# Antibody Fv variants against Corynebacterium glutamicum acylphosphatase

Target, acylphosphatase from Corynebacterium glutamicum: MEKVRLTAFVHGHVQGVGFRWWTTSQARELKLAGSASNLSDGRVCVVAEGPQTQCEELLRRLKENPSSYRRPGHVDTVIEQWGEPRDVEGFVER

Starting Fv, numbered sequentially along each chain: VH: EVQLVQSGAEVKKPGSSVKVSCKASGYTFDYSFISWVRQAPGQGLEWMGEIFPDIGLAYYAQKFQGRVTITADESTSTAYMELSSLRSEDTAVYYCARVGDDDYPDTYWGQGTLVTVSS VL: NFMLTQPHSVSESPGKTVTISCTRSSGSITSSAVQWYQQRPGSAPTTVIYRDSDRSSGVPDRFSGSIDSSSNSASLTISGLKTEDEADYYCQSLDSSSPYGVFGGGTKLTVL

Folding the sequences together gives this model.
Amino acid sequence: MEKVRLTAFVHGHVQGVGFRWWTTSQARELKLAGSASNLSDGRVCVVAEGPQTQCEELLRRLKENPSSYRRPGHVDTVIEQWGEPRDVEGFVER
Amino acid sequence: EVQLVQSGAEVKKPGSSVKVSCKASGYTFDYSFISWVRQAPGQGLEWMGEIFPDIGLAYYAQKFQGRVTITADESTSTAYMELSSLRSEDTAVYYCARVGDDDYPDTYWGQGTLVTVSS
Amino acid sequence: NFMLTQPHSVSESPGKTVTISCTRSSGSITSSAVQWYQQRPGSAPTTVIYRDSDRSSGVPDRFSGSIDSSSNSASLTISGLKTEDEADYYCQSLDSSSPYGVFGGGTKLTVL
């Protein structure tokens, strides 16, 4: 029942390779709300809200190398911060 | 239109601090990085750090670690950069810049703030 | 941490093509997107290229950005050179192993 908010900045070859779409699919499978957005400097900003266990699992999927979930592109580093939920609905690719 | 408007020029003595403001408009302030970049006279651009205002997450160049603090006030859409223990080599124009995204892909720069450190 | 190395200056005649290089000292140039900024004297920088090769709004298509993995470098190419292109040009990229921005040293472009 307790919701948390994950904000993750993903560095690597993660734009133009289907990464945001993949992230959206993973988050929806985990029943998380939030978004995945491209930044013009090449980072992807992933925001996820929901149960802590599910947010932690999404973060694990973003970080693991090699990916066991057919993650496209290549992730070098993920920098994350935890915070209070803003009660967003649905997960969107932005 | 995205705009970043910075506070005015400052003259400071060595050993003091300066706090430069950067007021943003024309986009959602919370969800874009604001970077701080300086340029000493006749020199190139030097990255100092950045902040993501939504969560207050700030990163700093190692050179400035311990002397720079970057903050943001979401209610006024304003970012701040404070540089302490000023020396003469800190004389520079200080810029804020908003990192682009898919909605507004360009980096937008403030007009710059001249800080002069002199004894 | 890495450095981005640019030539200090380049010059070329109006109508010709110039290429400004930006070489990364360690790690792959493809690890992060490369931005290019133009700065005219007395002015704040403006964006020319983001994400390696995407032109900012209002930037003529004679400006192009590219990546060369084999030389570990990015390039800004300006064709049909005009006198208004005289400026300092900076490349910039993030350090993917340490989340901070890195600027190249800048290149002064002179149009003769």

All structures and effects on binding described here were computed predictions, not measurements.

## CDR-H2 and neighbouring loops

Trial 1 made VH D54P and VL L94Y in the starting design. VH D54 formed salt bridges with target R5 and R86 and a backbone hydrogen bond to R86, while VL L94 rested against target D41 and R43. Together the changes left predicted binding about where it was, and the starting design remained the current lead. Proline lost both salt bridges but kept the backbone bond, and tyrosine added a hydrogen bond to target R43. A loss at one site may have offset a gain at the other.

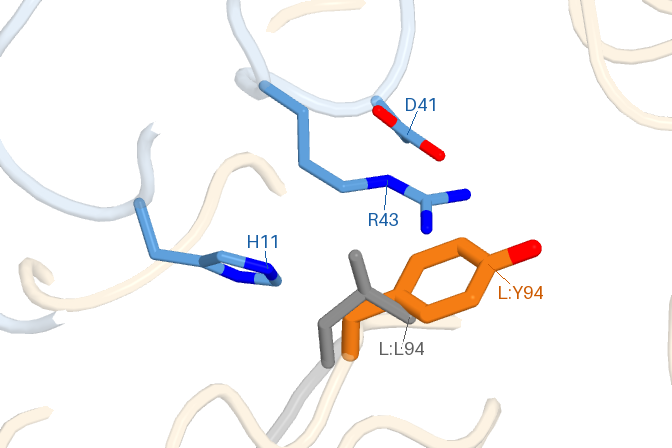
VL L94Y beside target H11, D41 and R43, with the old side chain gray, the new one orange and target residues blue. Here and below, any dashes link polar atoms that lie close in one sampled model; only those that persist from model to model count as bonds in the text.

Trial 2 replaced the same salt-bridging aspartate through VH D54Q and added VL A33S, at an alanine that only grazed target D41 and G42. Per the model, the pair impaired recognition of the target. Glutamine lay against target R86 without the salt bridges or backbone bond, and VH E74 also lost its bridge to R86. The serine made little contact, so the weakened pairing with the arginines was the likelier cause.

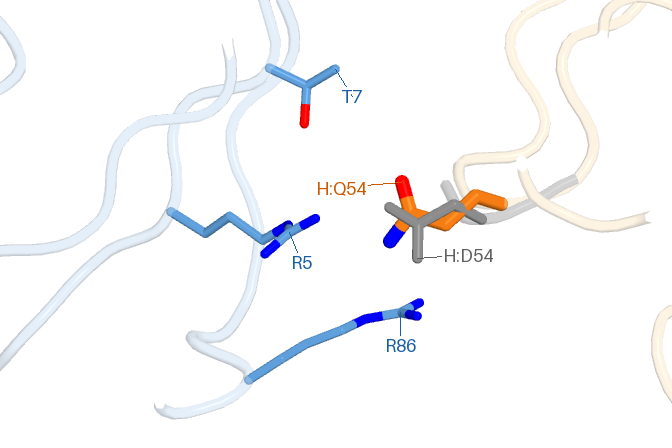
VH D54Q with target R5, T7 and R86.

Trial 3 combined VH D30Q and VH G100T. VH D30 scarcely reached target R86, whereas VH G100 in CDR-H3 shared a backbone-to-backbone hydrogen bond with target S40. With these changes, the binder was expected to bind far less tightly. It could not be placed reliably on the target, so no new contacts could be read. Glycine permits close approaches and backbone angles that branched threonine resists, which made position 100 a plausible but unproven cause.

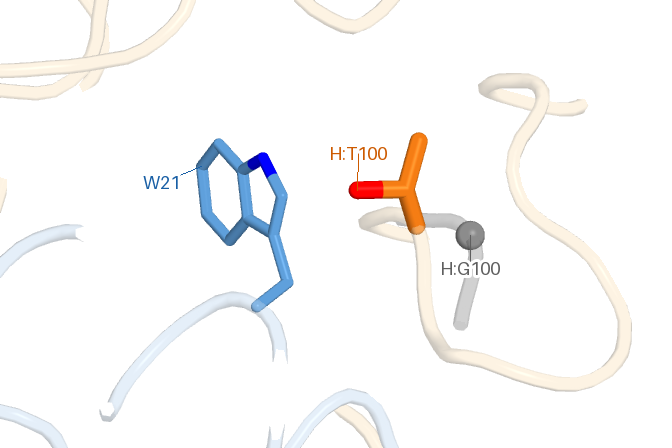
VH G100T with target W21, the old binder laid onto the new pose.

Trial 4 tested VH F52L and VL R51H. VH F52 lay against target F9, and VL R51 hydrogen-bonded to target Q15 and touched S40. Here the changes lowered predicted binding. The Fv adopted a different pose, with leucine just brushing target R71 and P72 and histidine meeting target W21 and E93. Shortening two side chains at separate anchor points may have left too little to hold the original arrangement.

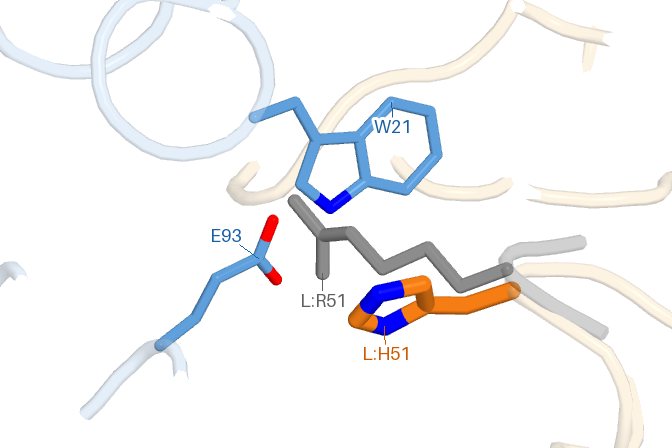
VL R51H with target W21 and E93, the old binder laid onto the new pose.

## Around target Q81 and S40

Trial 5 paired VH D54N with VH I55S. The aspartate bridged target R5 and R86, and the isoleucine sat against target T7 and Q81. For modelled binding the pair was probably detrimental, and it was not kept. Asparagine hydrogen-bonded to target R5 and retained the backbone bond to R86, but had no charge for salt bridges. Serine gained hydrogen bonds to target Q81, which may have been too little to compensate.

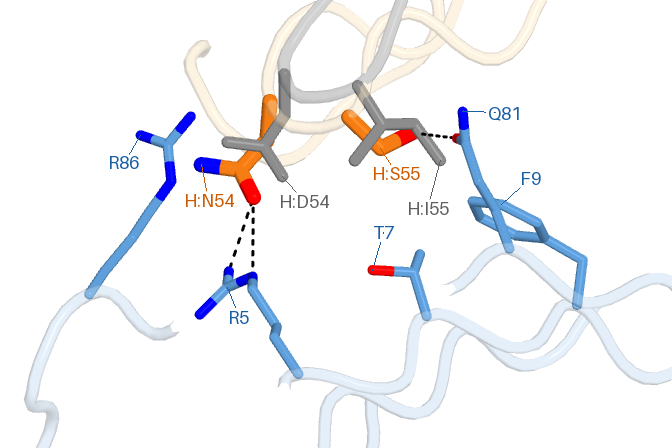
VH D54N and VH I55S with target R5, T7, F9, Q81 and R86.

Trial 6 again made VH I55S beside target T7 and Q81, now with VH D101N, where the aspartate had a backbone hydrogen bond to target S40. The variant was predicted to bind far more strongly than the current lead, and replaced it. Serine hydrogen-bonded to target Q81, asparagine settled against target L39, and VH Y31 and F52 gained packing contacts. A hydroxyl plausibly suited the glutamine, and a neutral amide may have been easier than a carboxylate to bury beside leucine. The two contributions were not separated.

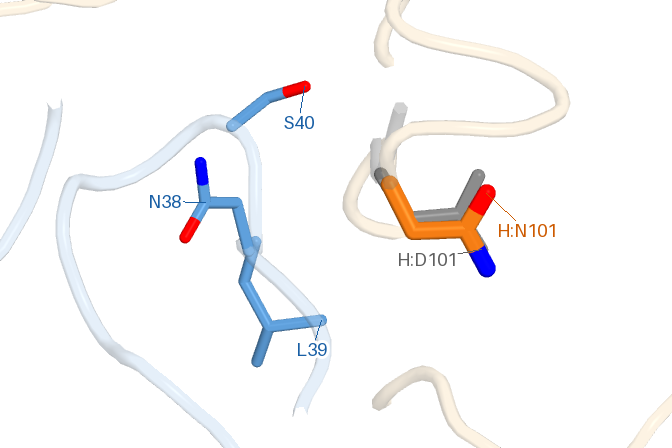
VH D101N with target N38, L39 and S40.

Trial 7 altered both positions again with VH S55T and VH N101D, replacing the serine bonded to target Q81 and the asparagine against target L39. In the current lead, these changes probably shifted computed binding unfavorably. Threonine kept the Q81 bond and also reached target T7, while aspartate traded L39 for the backbone bond to target S40. Since threonine preserved the serine's interaction, the returning negative charge was the more likely cost.

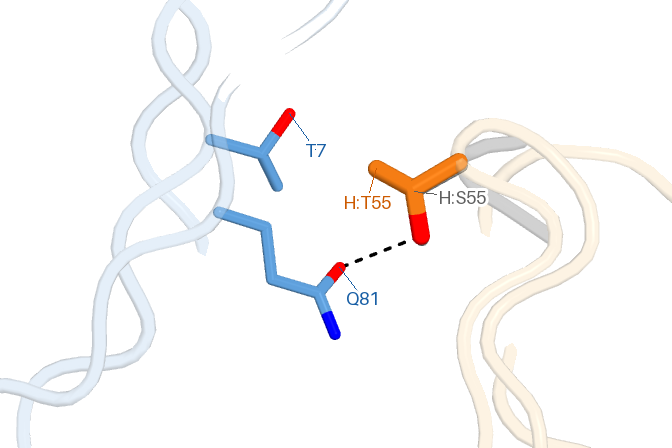
VH S55T with target T7 and Q81.

## CDR-L3 and CDR-H2 on the target's strands

Trial 8 introduced VH D30S and VL P99Q. Neither old residue held a consistent target contact in the current lead. Per the model, the pair enhanced recognition, and both changes were carried forward. VH S30 stayed out of contact, but VL Q99 lay against target F9, H11 and I79 and hydrogen-bonded to H11 and R43. Glutamine offers reach and hydrogen-bonding groups that proline lacks, so it was the likelier source of the gain, although it was not tested alone.

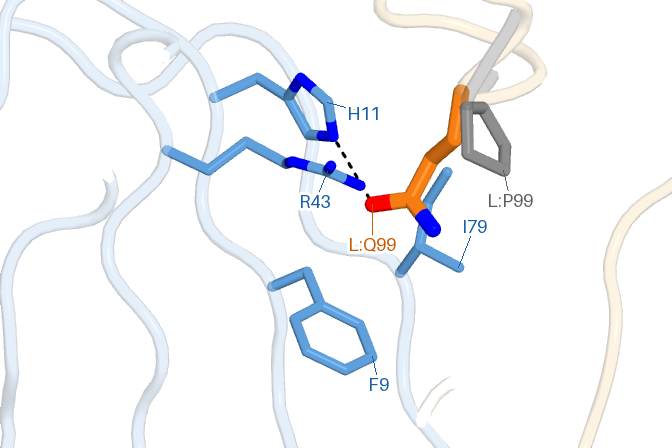
VL P99Q with target F9, H11, R43 and I79.

Trial 9 swapped two serines for threonine, VH S55T and VL S98T. The first hydrogen-bonded to target Q81, and the second only skimmed target I79. The binder was expected to bind about as tightly, and the current lead stood. VH T55 kept the bond and added packing against target T7 and Q81, while VL T98 had no lasting contact. The extra methyl groups seemed to be tolerated without clear benefit.

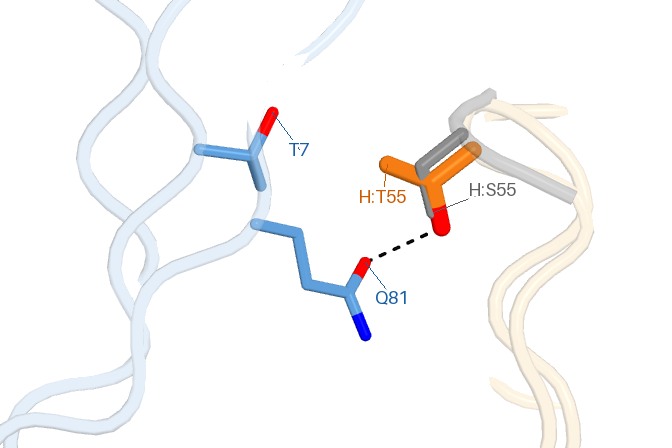
VH S55T beside target T7 and Q81.

Trial 10 restored two starting residues with VH S55I and VL Q99P. The serine bonded to target Q81, and the glutamine engaged target F9, H11, R43 and I79. Here the changes lowered predicted binding sharply. Isoleucine touched target T7, F9 and Q81, but proline reached only H11, and VH Y59 lost its own bond to target Q81. Nonpolar contact apparently could not replace the hydrogen bonds at these two sites.

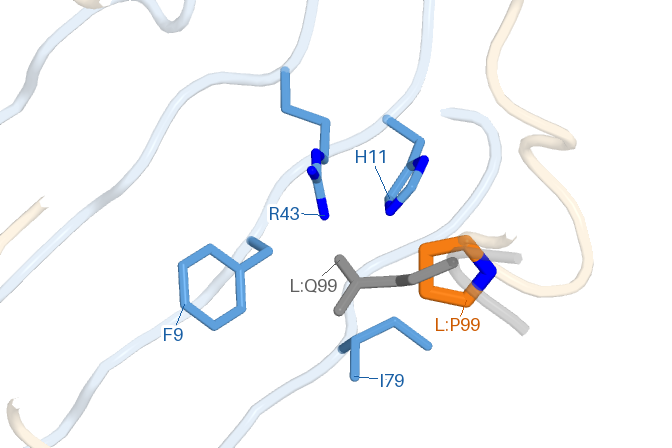
VL Q99P with target F9, H11, R43 and I79.

Trial 11 made VH L57V and VL A33S, at residues lying against target Q81 and D41, respectively. As far as modelled binding went, the pair was neutral, and it was not adopted. Valine and serine each kept the same partner, suggesting that neither contact depended on the exact size of the side chain.

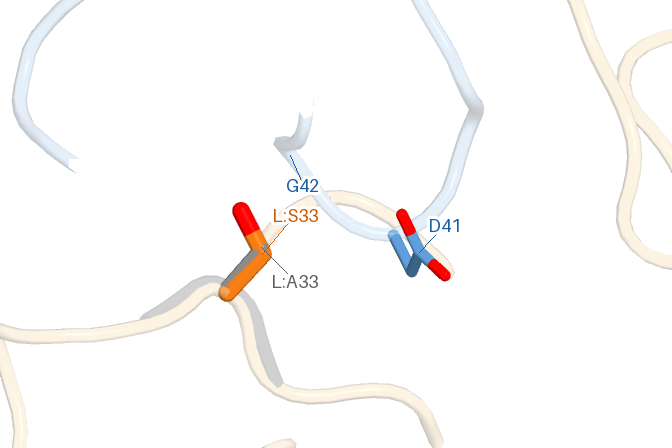
VL A33S with target D41 and G42.

Trial 12 combined VH S55I with VL Q99A, again replacing the serine at target Q81 and the glutamine bonded to target H11 and R43. The variant was predicted to bind far more weakly than the current lead. Isoleucine packed as in trial 10, and alanine hardly reached target H11 and I79. The similar outcomes with alanine and proline argued for missing interactions rather than proline's rigidity, though VH S55I was present both times and may have shared the cost.

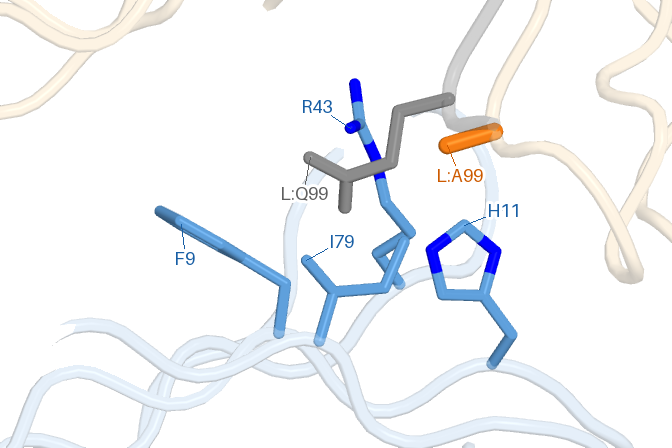
VL Q99A with target F9, H11, R43 and I79.

## CDR-H3 and the rim of the interface

Trial 13 tested VH L57V with VH Y104R. The leucine touched target Q81, and the tyrosine had no regular partner on the target. Placed in the current lead, the changes shifted predicted binding favorably, and both were kept. Valine still touched Q81, arginine made no stable contact, and VL A33 lost its contact with target D41. The contacts did not explain the gain. The neutral result of trial 11, which also included VH L57V, hinted at an indirect effect of the arginine.

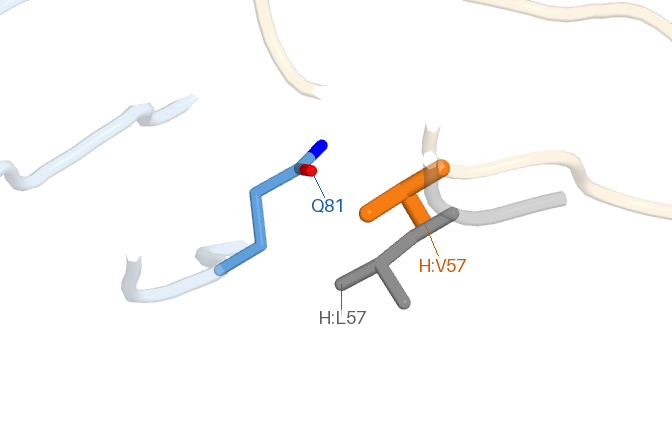
VH L57V with target Q81.

Trial 14 introduced two glycines, VH D106G and VL T30G, at positions without persistent target contacts. Per the model, the pair left recognition essentially intact, and the current lead was unchanged. VH G106 gained a backbone hydrogen bond to target S40 as VH P105 lost one, and VL G30 stayed clear of the target. One bond may simply have substituted for the other.

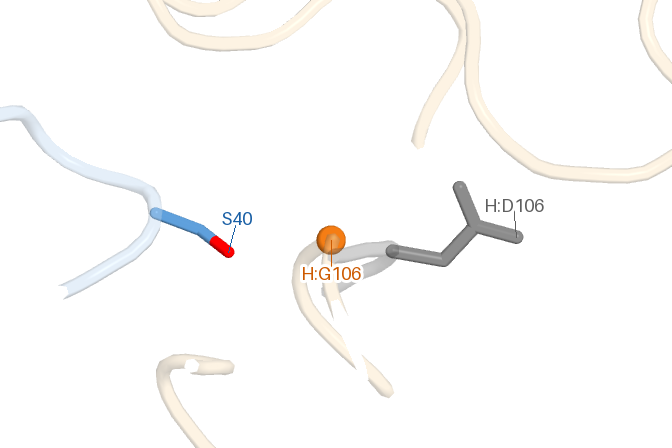
VH D106G with target S40.

## Around target R43 and F9

Trial 15 made VL L94K and VL S98L in CDR-L3. The leucine sat against target D41 and R43, and the serine lightly touched target I79. With these changes, the binder was expected to bind slightly less tightly. Lysine lost the D41 contact and placed its positive charge near target R43, while VL L98 found no consistent partner. Repulsion between like charges was a reasonable explanation.

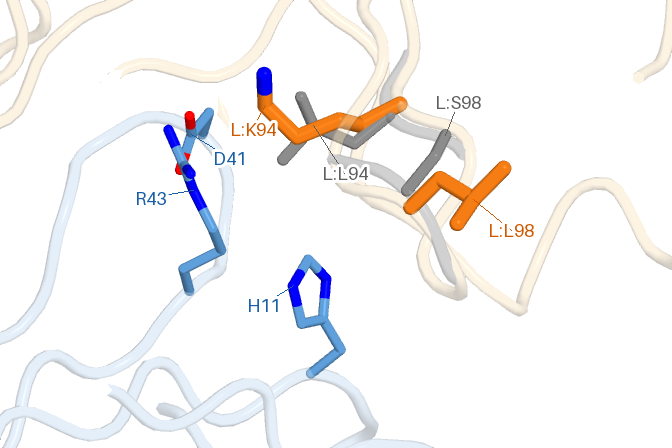
VL L94K and VL S98L with target H11, D41 and R43.

Trial 16 paired VH F33L with VH D54N. VH F33 in CDR-H1 contacted target F9, L39 and R43, and VH D54 bridged target R5 and R86. Here the changes greatly lowered computed binding. Leucine retained only F9, asparagine made hydrogen bonds but no salt bridges, and VH F52 came away from target T7 and F9. Loosened aromatic packing and the lost charge could both have contributed.

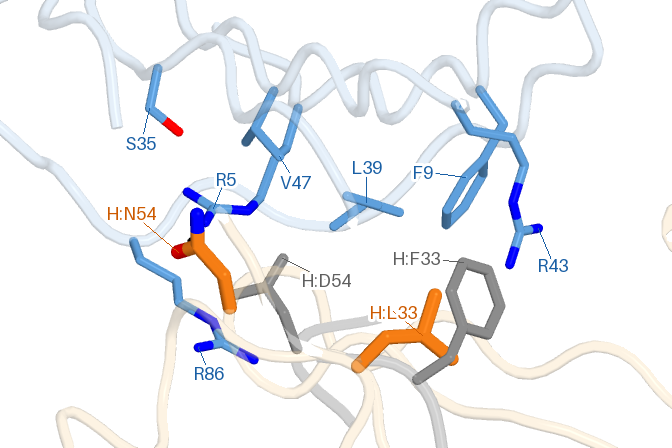
VH D54N and VH F33L with target R5, F9, S35, L39, R43, V47 and R86.

## VH contacts with target T7, Q81 and L39

Trial 17 combined VH S55T and VL T30G. The serine hydrogen-bonded to target Q81, while VL T30 had no lasting contact. For predicted binding the pair was slightly beneficial, and the variant became the current lead. VH T55 lay against target T7 without the Q81 bond, glycine remained out of contact, and VH D102 gained a contact with target R94. Added packing may have helped, but each change had also appeared in a neutral pair, so neither earned clear credit.

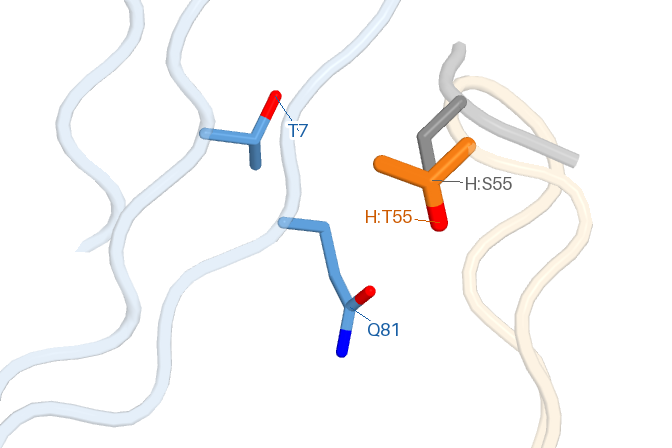
VH S55T next to target T7 and Q81.

Trial 18 tested VH V57L and VH N101D, where valine touched target Q81 and asparagine touched target L39. The variant was predicted to bind slightly more weakly than the current lead. Leucine kept the Q81 contact, while aspartate again exchanged L39 for a backbone bond to target S40. Neighbouring VH D102 lost a hydrogen bond to the backbone of target N38 and its contact with R94. As in trials 6 and 7, the result was consistent with a preference for the neutral amide at VH 101.

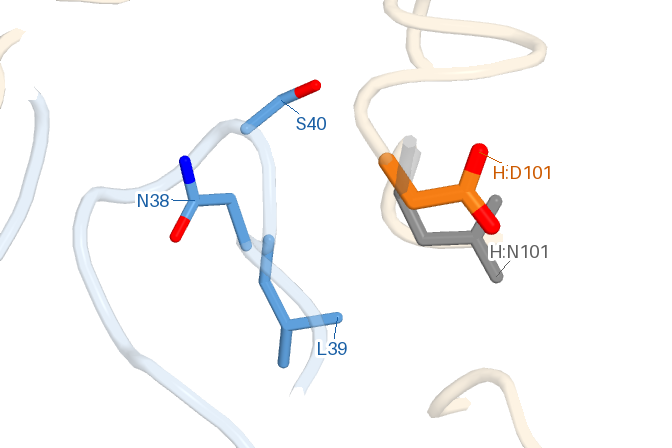
VH N101D with target N38, L39 and S40.

## The whole interface

The best design overall came from trial 17 and was predicted to bind far better than the start. It carried VH D30S, I55T, L57V, D101N and Y104R, together with VL T30G and P99Q.

Final Fv: VH: EVQLVQSGAEVKKPGSSVKVSCKASGYTFSYSFISWVRQAPGQGLEWMGEIFPDTGVAYYAQKFQGRVTITADESTSTAYMELSSLRSEDTAVYYCARVGNDDRPDTYWGQGTLVTVSS VL: NFMLTQPHSVSESPGKTVTISCTRSSGSIGSSAVQWYQQRPGSAPTTVIYRDSDRSSGVPDRFSGSIDSSSNSASLTISGLKTEDEADYYCQSLDSSSQYGVFGGGTKLTVL

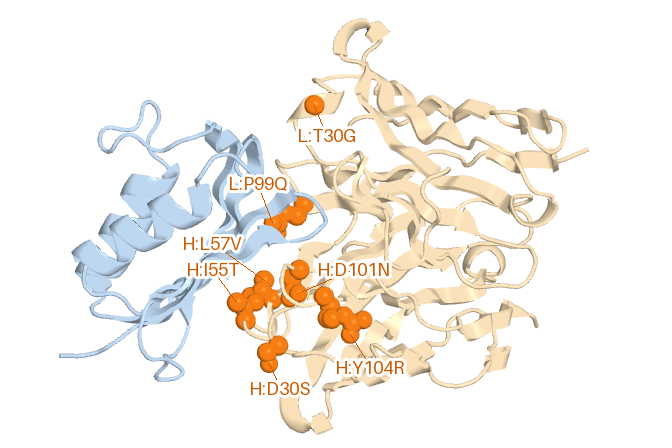
The final complex, with the target pale blue, the binder pale orange and side chains that differ from the start as orange spheres.

The predictions favored an aromatic core with polar contacts around it. VH F33 and F52 covered target F9, and a long, neutral polar side chain, glutamine at VL 99, hydrogen-bonded to target H11 and R43. Acidic residues met the target's arginines: VH E50 at R43, VH D54 at R5 and R86, VH E74 at R86 and VH D102 at R20. Of these only VH D54 was varied, and only the variant with proline there held level.

Along target N38 to D41, the favored arrangement had glycine at VH 100, asparagine at VH 101, arginine at VL 51 and an uncharged leucine or tyrosine at VL 94. Near target T7 and Q81, it had a small hydroxyl-bearing residue at VH 55, with valine or leucine tolerated at VH 57.

The predictions argued against shrinking the core aromatics or VL R51, enlarging VH G100, shortening VL Q99, and placing an amide at VH 54, a negative charge at VH 101 or a positive charge beside target R43. Every trial changed two residues, so each of these single-position preferences remained an inference.